The target is a SnoaL-like protein from Allonocardiopsis opalescens. The site on it combines a largely polar helical face with neighbouring loops rich in glutamate and proline, and the binder is a nanobody (VHH).

Target sequence: MMSEFNEAAVHTAVRGWYAALDRHDDVGAVLPYVVDEGFEMHMPEGVFYGRTGFLEWYERVVNTFFDEEHTVERVDVSFLGEETAKVAVRVNWQARVWEPPEPVSSWLGFDARQTWTVVWQDDSVRVRRYVIEGLEAMPGSAPL

Starting nanobody: EVQLVESGGGLVQAGGSLRLSCVASGINLNLYIMAWYRQPPGNERDWVATIRIFRTKYADSVKGRFTVSRDNAKNTLYLQMNSLEPEDTATYYCWDVNNNIWGQGTLVTVSS

Computed backbone of the complex, before any changes:
Amino acid sequence: MMSEFNEAAVHTAVRGWYAALDRHDDVGAVLPYVVDEGFEMHMPEGVFYGRTGFLEWYERVVNTFFDEEHTVERVDVSFLGEETAKVAVRVNWQARVWEPPEPVSSWLGFDARQTWTVVWQDDSVRVRRYVIEGLEAMPGSAPL
Amino acid sequence: EVQLVESGGGLVQAGGSLRLSCVASGINLNLYIMAWYRQPPGNERDWVATIRIFRTKYADSVKGRFTVSRDNAKNTLYLQMNSLEPEDTATYYCWDVNNNIWGQGTLVTVSS
């Protein structure tokens, strides 16, 4: 049976994406979640373009944060055509960061609102545009 | 191979300024937590400053006088040192915190 572009496929891709990020999977295992060309990632620190931008972003993430845990709270899918969808994601992100001269790491906790544009490509859901619309600090979170 | 090379040290009179550079090869230093340390003659290495994506932190002894910055195009970390005091005399090192790589250091001597 061939995979189909439907709401279930999008939910699977969203959860798979965050699970891969939480494990700090090798970048080769994360790349299949994004399009081959035209990727954009709009983060609080700036915009990352294409494969090069994605690799740069991912390297920064895995070298900055540890004990990451994403908890997906809401995924709303709006199909824009046969091969494209807009996805509103609400996700809680927690992690730790350490920096000198601190004797211990700091806890980070944020509630994120995100908008994705996904496409159906090579029988899979792939992210073309990934936008952090907002990040709200949980009580007790250290600053970014 | 990852390497960090500091430069810009020298002799300066008290009240003067210097800018140190730390040039990286083998990594894009913009992607890593970076720090400056200094080692006064005959003493242990002391923390000076740390820089990460959204934050820079400074030791109390240098706050307001020293500034850390990055130049992504040159893959270089800078330490701008103003209002130098004789107590700032030290060998200054940059440190790639994540990879645990140190530069060779650059000597700063502040005379009275």

Residues are numbered sequentially along each chain, with no antibody scheme. At the start, the nanobody's CDR1 loop lies against the target helix around E56 to N63. CDR2 faces target E45, E99, E102 and P143, while CDR3 and framework W47 gather around target P100. All structures and binding effects here are computed, and confirming them would take experiments.

The first variant, R55K in CDR2, performs about as well in silico as the starting design. The arginine rests against target P143, whereas the lysine only grazes L144. The positive charge is preserved, which may explain the tolerance. The starting design remains the running best.

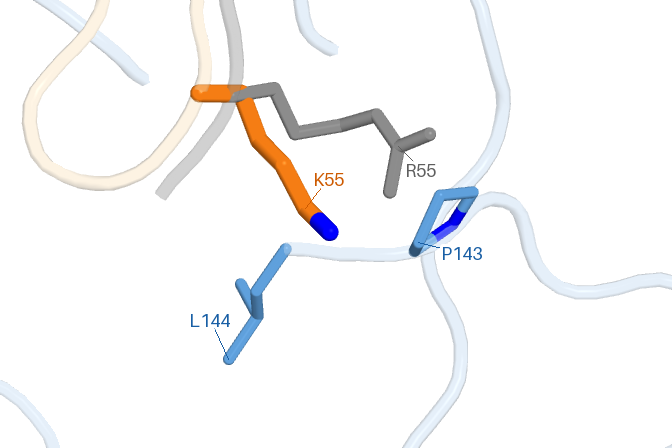
R55K beside target P143 and L144, with the old side chain in gray, the new in orange and target residues in blue. Each close-up shows one of several predicted models, with close polar atoms joined by dashes; only those that persist from model to model count as bonds in the text.

Y32V, in CDR1, is predicted to be advantageous and is carried forward. The tyrosine hydrogen-bonds to target E59 and lies against E59 and N63, while the valine just brushes N63. Lost contacts do not explain a gain, though a smaller side chain may let the loop settle more comfortably against the helix.

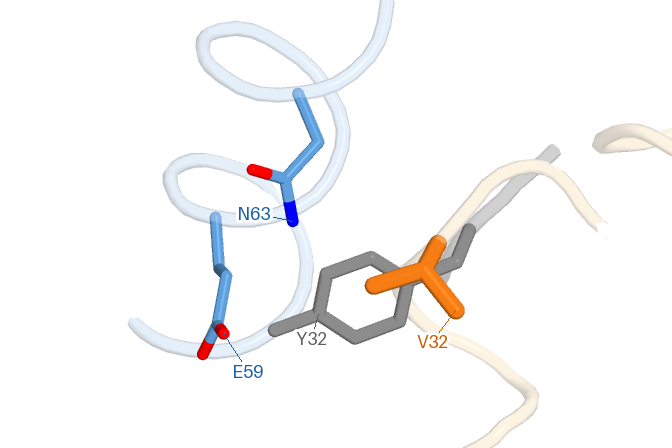
Y32V with target E59 and N63.

K57R/N99H outperforms the running best in silico and replaces it. In CDR2, arginine keeps the lysine's salt bridges to target E99 and E102. In CDR3, histidine hydrogen-bonds to target E59, where the asparagine had no lasting partner. Binder R55 also gains a salt bridge to target E99, although binder R52 stops packing against it. Better pairing with the acidic surface is a plausible cause, but neither substitution can be credited alone.

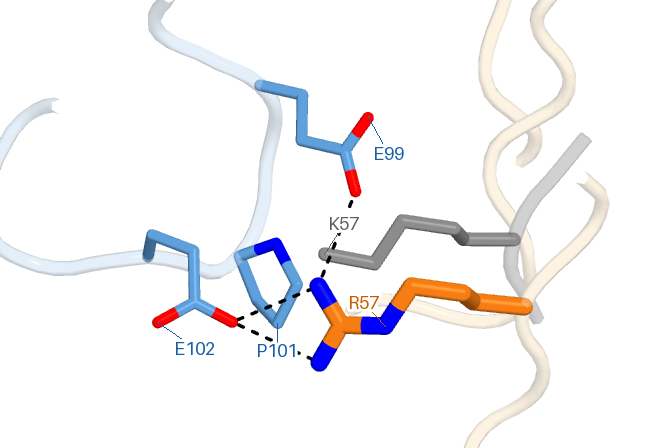
K57R with target E99, P101 and E102.

R57P/N98H is far less likely to bind, by the model, and yields no reliable placement on the target. In the running best, binder R57 pairs with target E99 and E102, and CDR3 N98 touches target N63 and hydrogen-bonds to T64. Proline removes a charge and constrains the backbone, while histidine may fit poorly in the asparagine's place. Either could be responsible.

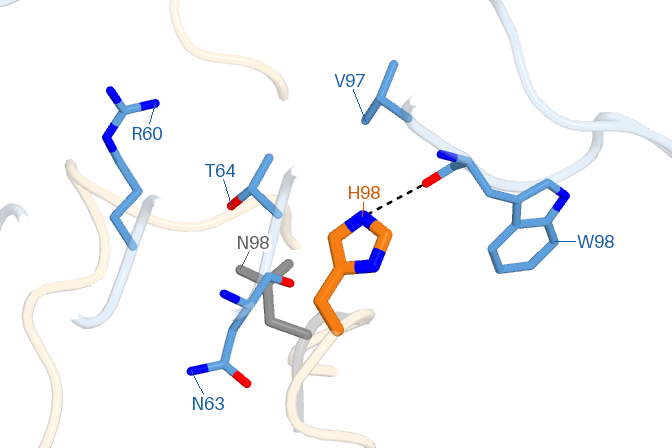
N98H among target R60, N63, T64, V97 and W98.

The CDR2 substitution I53N is predicted to be tolerated, with no clear change, and is not kept. Isoleucine sits against target E45, which asparagine hardly reaches, and binder F54 loses its contact with target P44. Since a polar residue does about as well, the isoleucine probably contributes little.

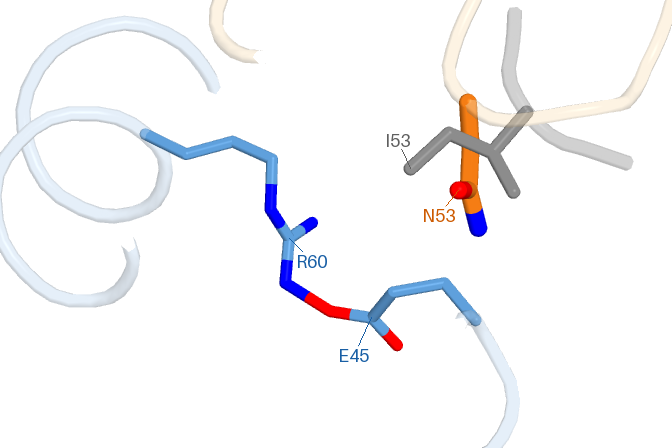
I53N near target E45 and R60.

L31I/A35G, both in CDR1, is predicted to be severely damaging. Beforehand, the leucine lies against target F48, E56 and R60, and the alanine only skims target P100. Afterwards the model cannot place the nanobody with confidence. Branching nearer the backbone could disturb the fit at 31, or glycine could loosen the fold at 35.

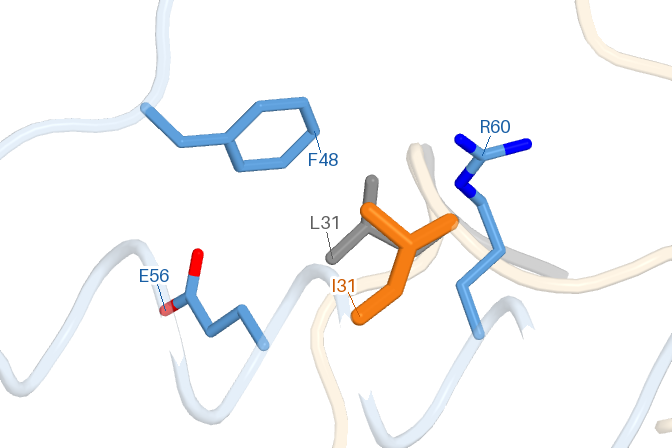
L31I with target F48, E56 and R60.

A35I/N98G underperforms by a wide margin in silico, leaving no trustworthy complex to inspect. Glycine removes the CDR3 side chain that meets target N63 and T64, and isoleucine adds bulk where alanine sat at the edge of target P100. Lost hydrogen bonding and crowding are both reasonable suspects, and this pair cannot separate them.

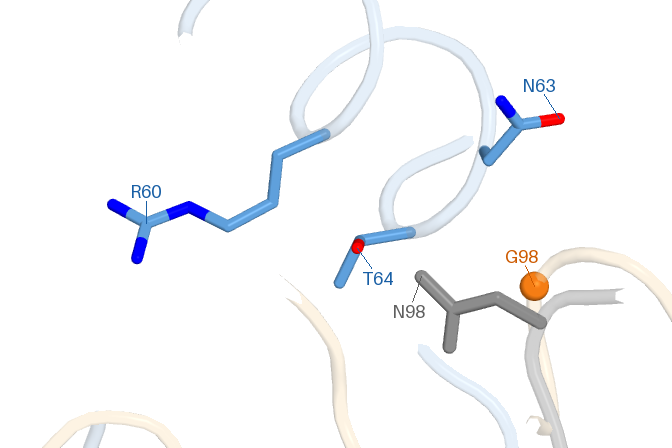
N98G beside target R60, N63 and T64.

With L31Y/I53V, the nanobody is less likely to bind, by the model. Tyrosine keeps the leucine's contacts with target F48 and R60 but loses E56, while valine meets target E45 as isoleucine did. The visible loss is at binder position 31, suggesting that a large ring suits this spot less well, although the valine may contribute.

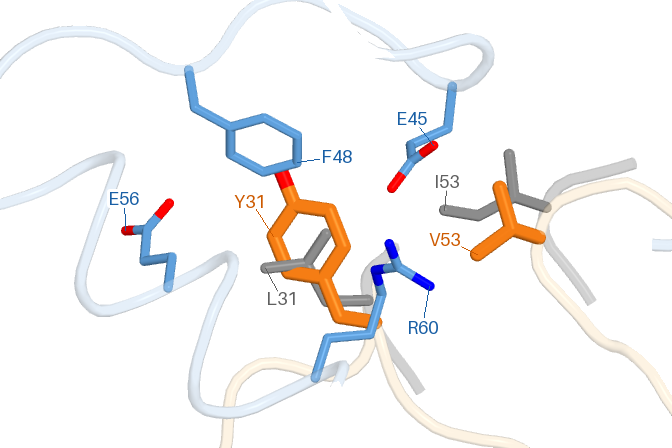
L31Y/I53V with target E45, F48, E56 and R60.

R52E/F54Y, in CDR2, is predicted to destabilize the complex greatly, and no dependable binding geometry emerges. Binder R52 had formed a salt bridge with target E99 and a hydrogen bond to the P143 backbone, while F54 lay against target P44 and E45. Glutamate would bring negative charge to an already acidic patch. Repulsion is the likelier explanation, but the tyrosine's added hydroxyl is not tested separately.

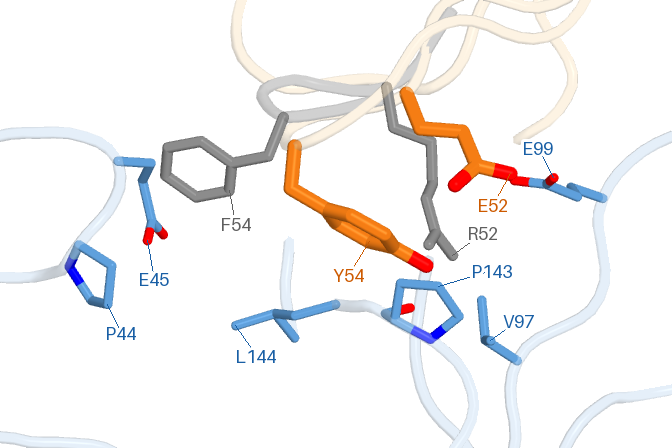
R52E/F54Y laid onto the earlier design's pose, with target P44, E45, V97, E99, P143 and L144.

L31F/F54W underperforms the running best in silico. Phenylalanine at 31 keeps target E56 and R60, trades F48 for E59, and gains a hydrogen bond from its backbone to N63. Tryptophan at 54 keeps target E45 but loses P44. The larger rings may carry a cost in fit that the new hydrogen bond does not repay.

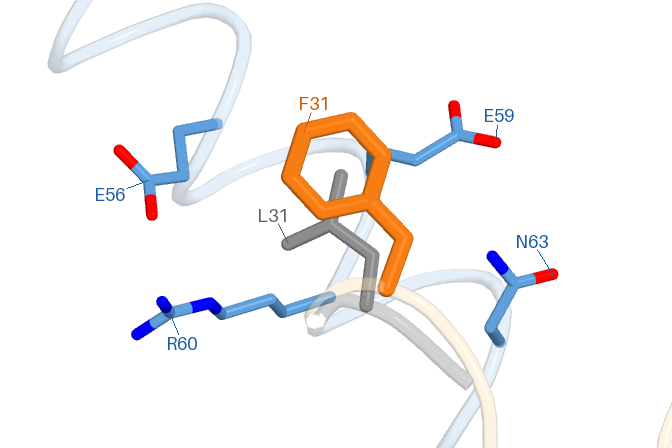
L31F with target E56, E59, R60 and N63, the old binder laid onto the new pose.

On its own, H99T in CDR3 is predicted to be damaging. The histidine's hydrogen bond to target E59 disappears, and threonine finds no stable partner. Binder T50 also loses its packing against target E99, although binder N98 gains a hydrogen bond to target N63. The histidine therefore appears useful, perhaps because it reaches farther than threonine or the original asparagine.

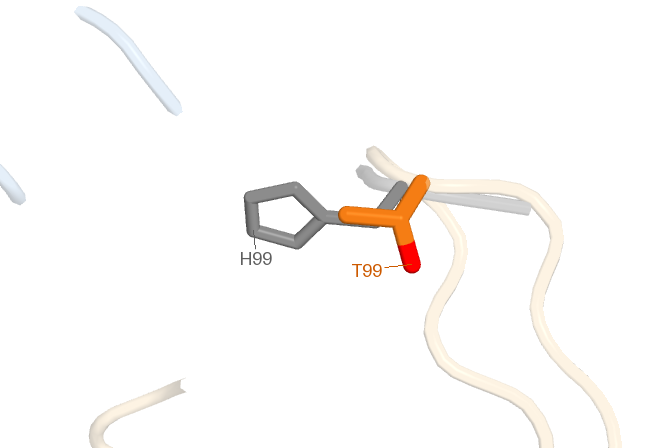
H99T, the old binder laid onto the new pose, with no target residue near enough to draw.

R57F/V97Y makes binding much less likely, by the model, which finds no convincing arrangement for the complex. Phenylalanine cannot replace the arginine's salt bridges to target E99 and E102. In CDR3, binder V97 had nestled against target W98 and P100, where tyrosine may be too large.

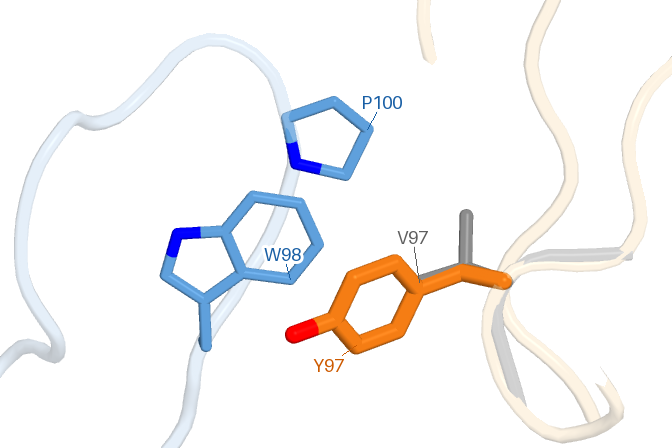
Binder V97Y laid onto the earlier design's pose, beside target W98 and P100.

R57F alone is predicted to be severely damaging, again without a reliable placement. This substitution is thus enough to cause a large loss with binder V97 intact, probably because target E99 and E102 lose a positive partner. Whether V97Y is harmful by itself remains open.

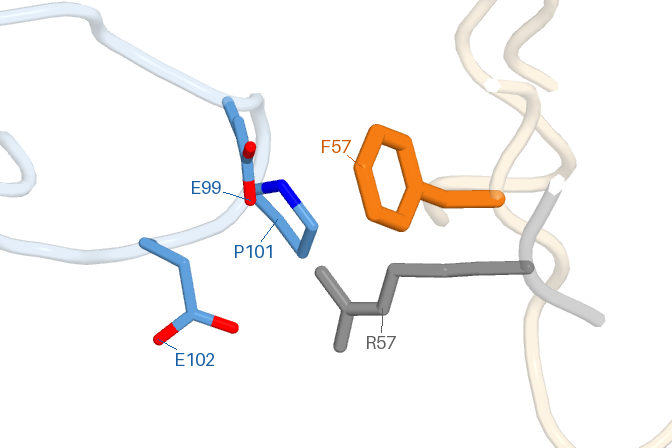
R57F with target E99, P101 and E102.

R57Y underperforms heavily in silico, and its position on the target is just as uncertain. Tyrosine can donate a hydrogen bond, but that apparently cannot stand in for the salt bridges to target E99 and E102. Of the residues tried at binder position 57, only lysine and arginine support a modelled complex, which points to a need for positive charge.

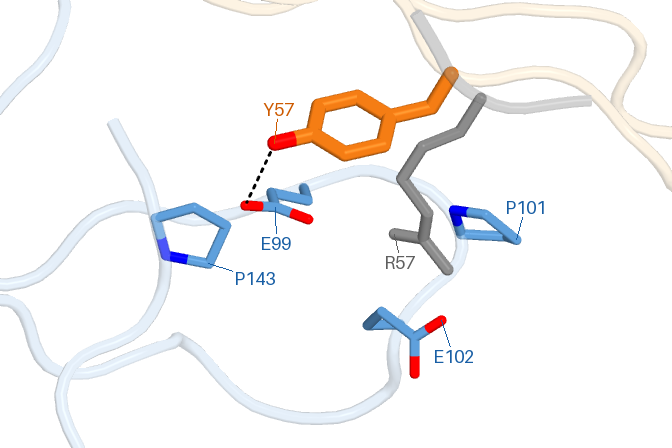
R57Y near target E99, P101, E102 and P143.

L31V/I53F is predicted to stabilize the complex greatly and becomes the running best. Valine keeps target E56 and R60, exchanges F48 for E59, and hydrogen-bonds through its backbone to N63. Where isoleucine touched target E45, phenylalanine lies against R60, T64 and F65. The backbone of binder N30 gains a hydrogen bond to target R60 and binder R52 reaches target T64, while binder F54 loses target P44.

The ring plausibly covers a patch formed by the target's arginine chain, threonine methyl and phenylalanine, while the compact valine lets CDR1 sit snugly on the helix. The unsuccessful L31F/F54W made similar contacts at 31, hinting that F53 matters, but the gain belongs to the pair.

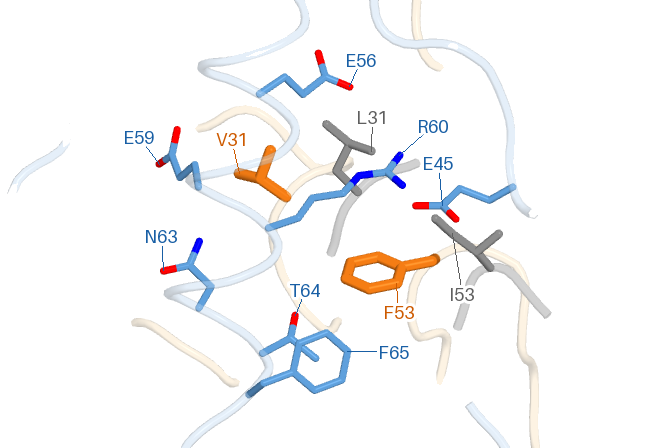
L31V/I53F with target E45, E56, E59, R60, N63, T64 and F65.

Against this new running best, V31I/R52F underperforms sharply in silico. Isoleucine retains target E56 and R60 but loses E59 and the hydrogen bond to N63. Phenylalanine still touches target T64 and V97, yet gives up the arginine's bonds to E99 and the P143 backbone. Binder T50 and F53 lose target E99 and T64 respectively, though binder N98 gains a hydrogen bond to T64. Packing seems a poor replacement for the lost polar bonds, and both substitutions may share the blame.

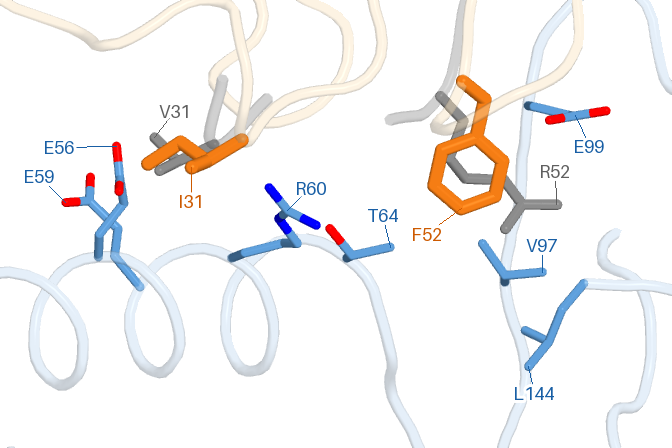
V31I/R52F among target E56, E59, R60, T64, V97, E99 and L144.

N30R, in CDR1, is predicted to destabilize the complex. The backbone hydrogen bond to target R60 survives, and the arginine adds contact with target F48 and a salt bridge to E56. However, it also brings positive charge close to R60, while binder V31 loses its hydrogen bond to target N63 and binder R52 loses target T64. Repulsion and a disturbed fit probably outweigh the new salt bridge.

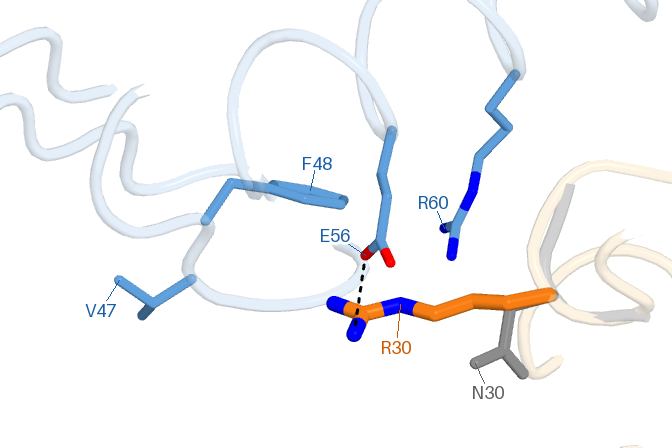
N30R with target V47, F48, E56 and R60.

The CDR2 pair F54L/R55W is less likely to bind, by the model. Leucine preserves the contact with target E45. Tryptophan lies against target P143 and E99 but cannot form the arginine's salt bridge to E99, and binder R52 loses contact with target V97. Since lysine was tolerated at 55 earlier, the missing charge is a reasonable suspect, though leucine may also play a part.

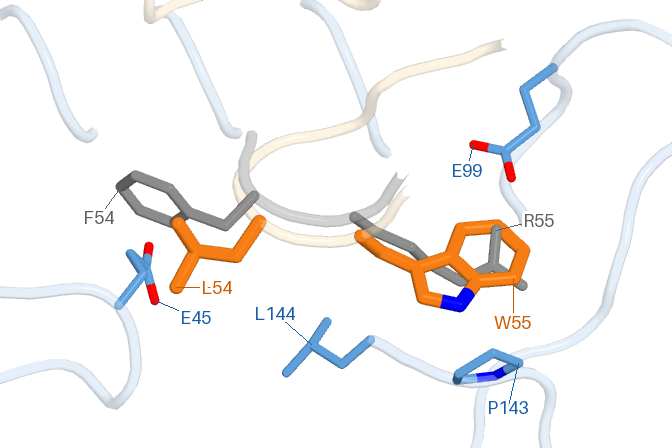
F54L/R55W beside target E45, E99, P143 and L144.

The best design overall carries L31V/Y32V/I53F/K57R/N99H. It far outperforms the starting nanobody in silico, and its interface is predicted with confidence.

Final nanobody: EVQLVESGGGLVQAGGSLRLSCVASGINLNVVIMAWYRQPPGNERDWVATIRFFRTRYADSVKGRFTVSRDNAKNTLYLQMNSLEPEDTATYYCWDVNHNIWGQGTLVTVSS

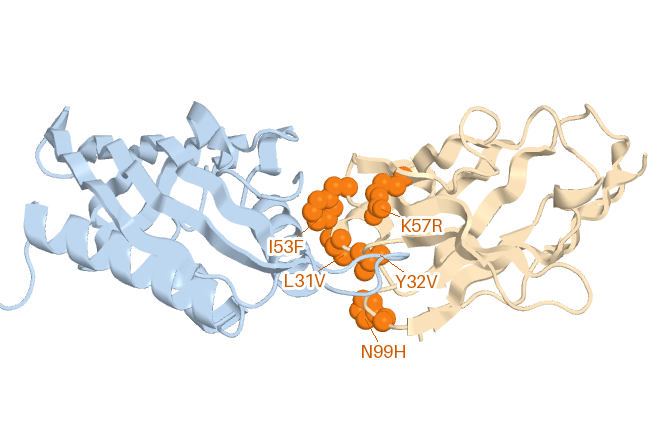
The whole final complex, with the target in pale blue, the binder in pale orange and side chains that differ from the start as orange spheres.

The predictions favor a binder that meets the target's acidic loop with positive charge. Binder R52, R55 and R57 all pair with target E99, and R57 also reaches E102, with the firmest evidence for charge at position 57. Nearby, binder Y37, W47, T50, W95 and V97 surround target P100 with a largely nonpolar surface, although most of these go untested.

Along the target helix, the model prefers compact valines at binder positions 31 and 32, together with phenylalanine at 53 against target R60, T64 and F65. Binder N98 supplies a hydrogen bond to the target N63 backbone. Histidine is favored over threonine at binder position 99, though its bond to target E59 is not among the final contacts.

The predictions argue against uncharged rings at binder position 57 and against arginine at 30, beside target R60. Less certainly, because the evidence comes from paired substitutions, they also discourage removing the positive charge at 52 or 55, placing large rings at 31, and replacing binder A35 or N98.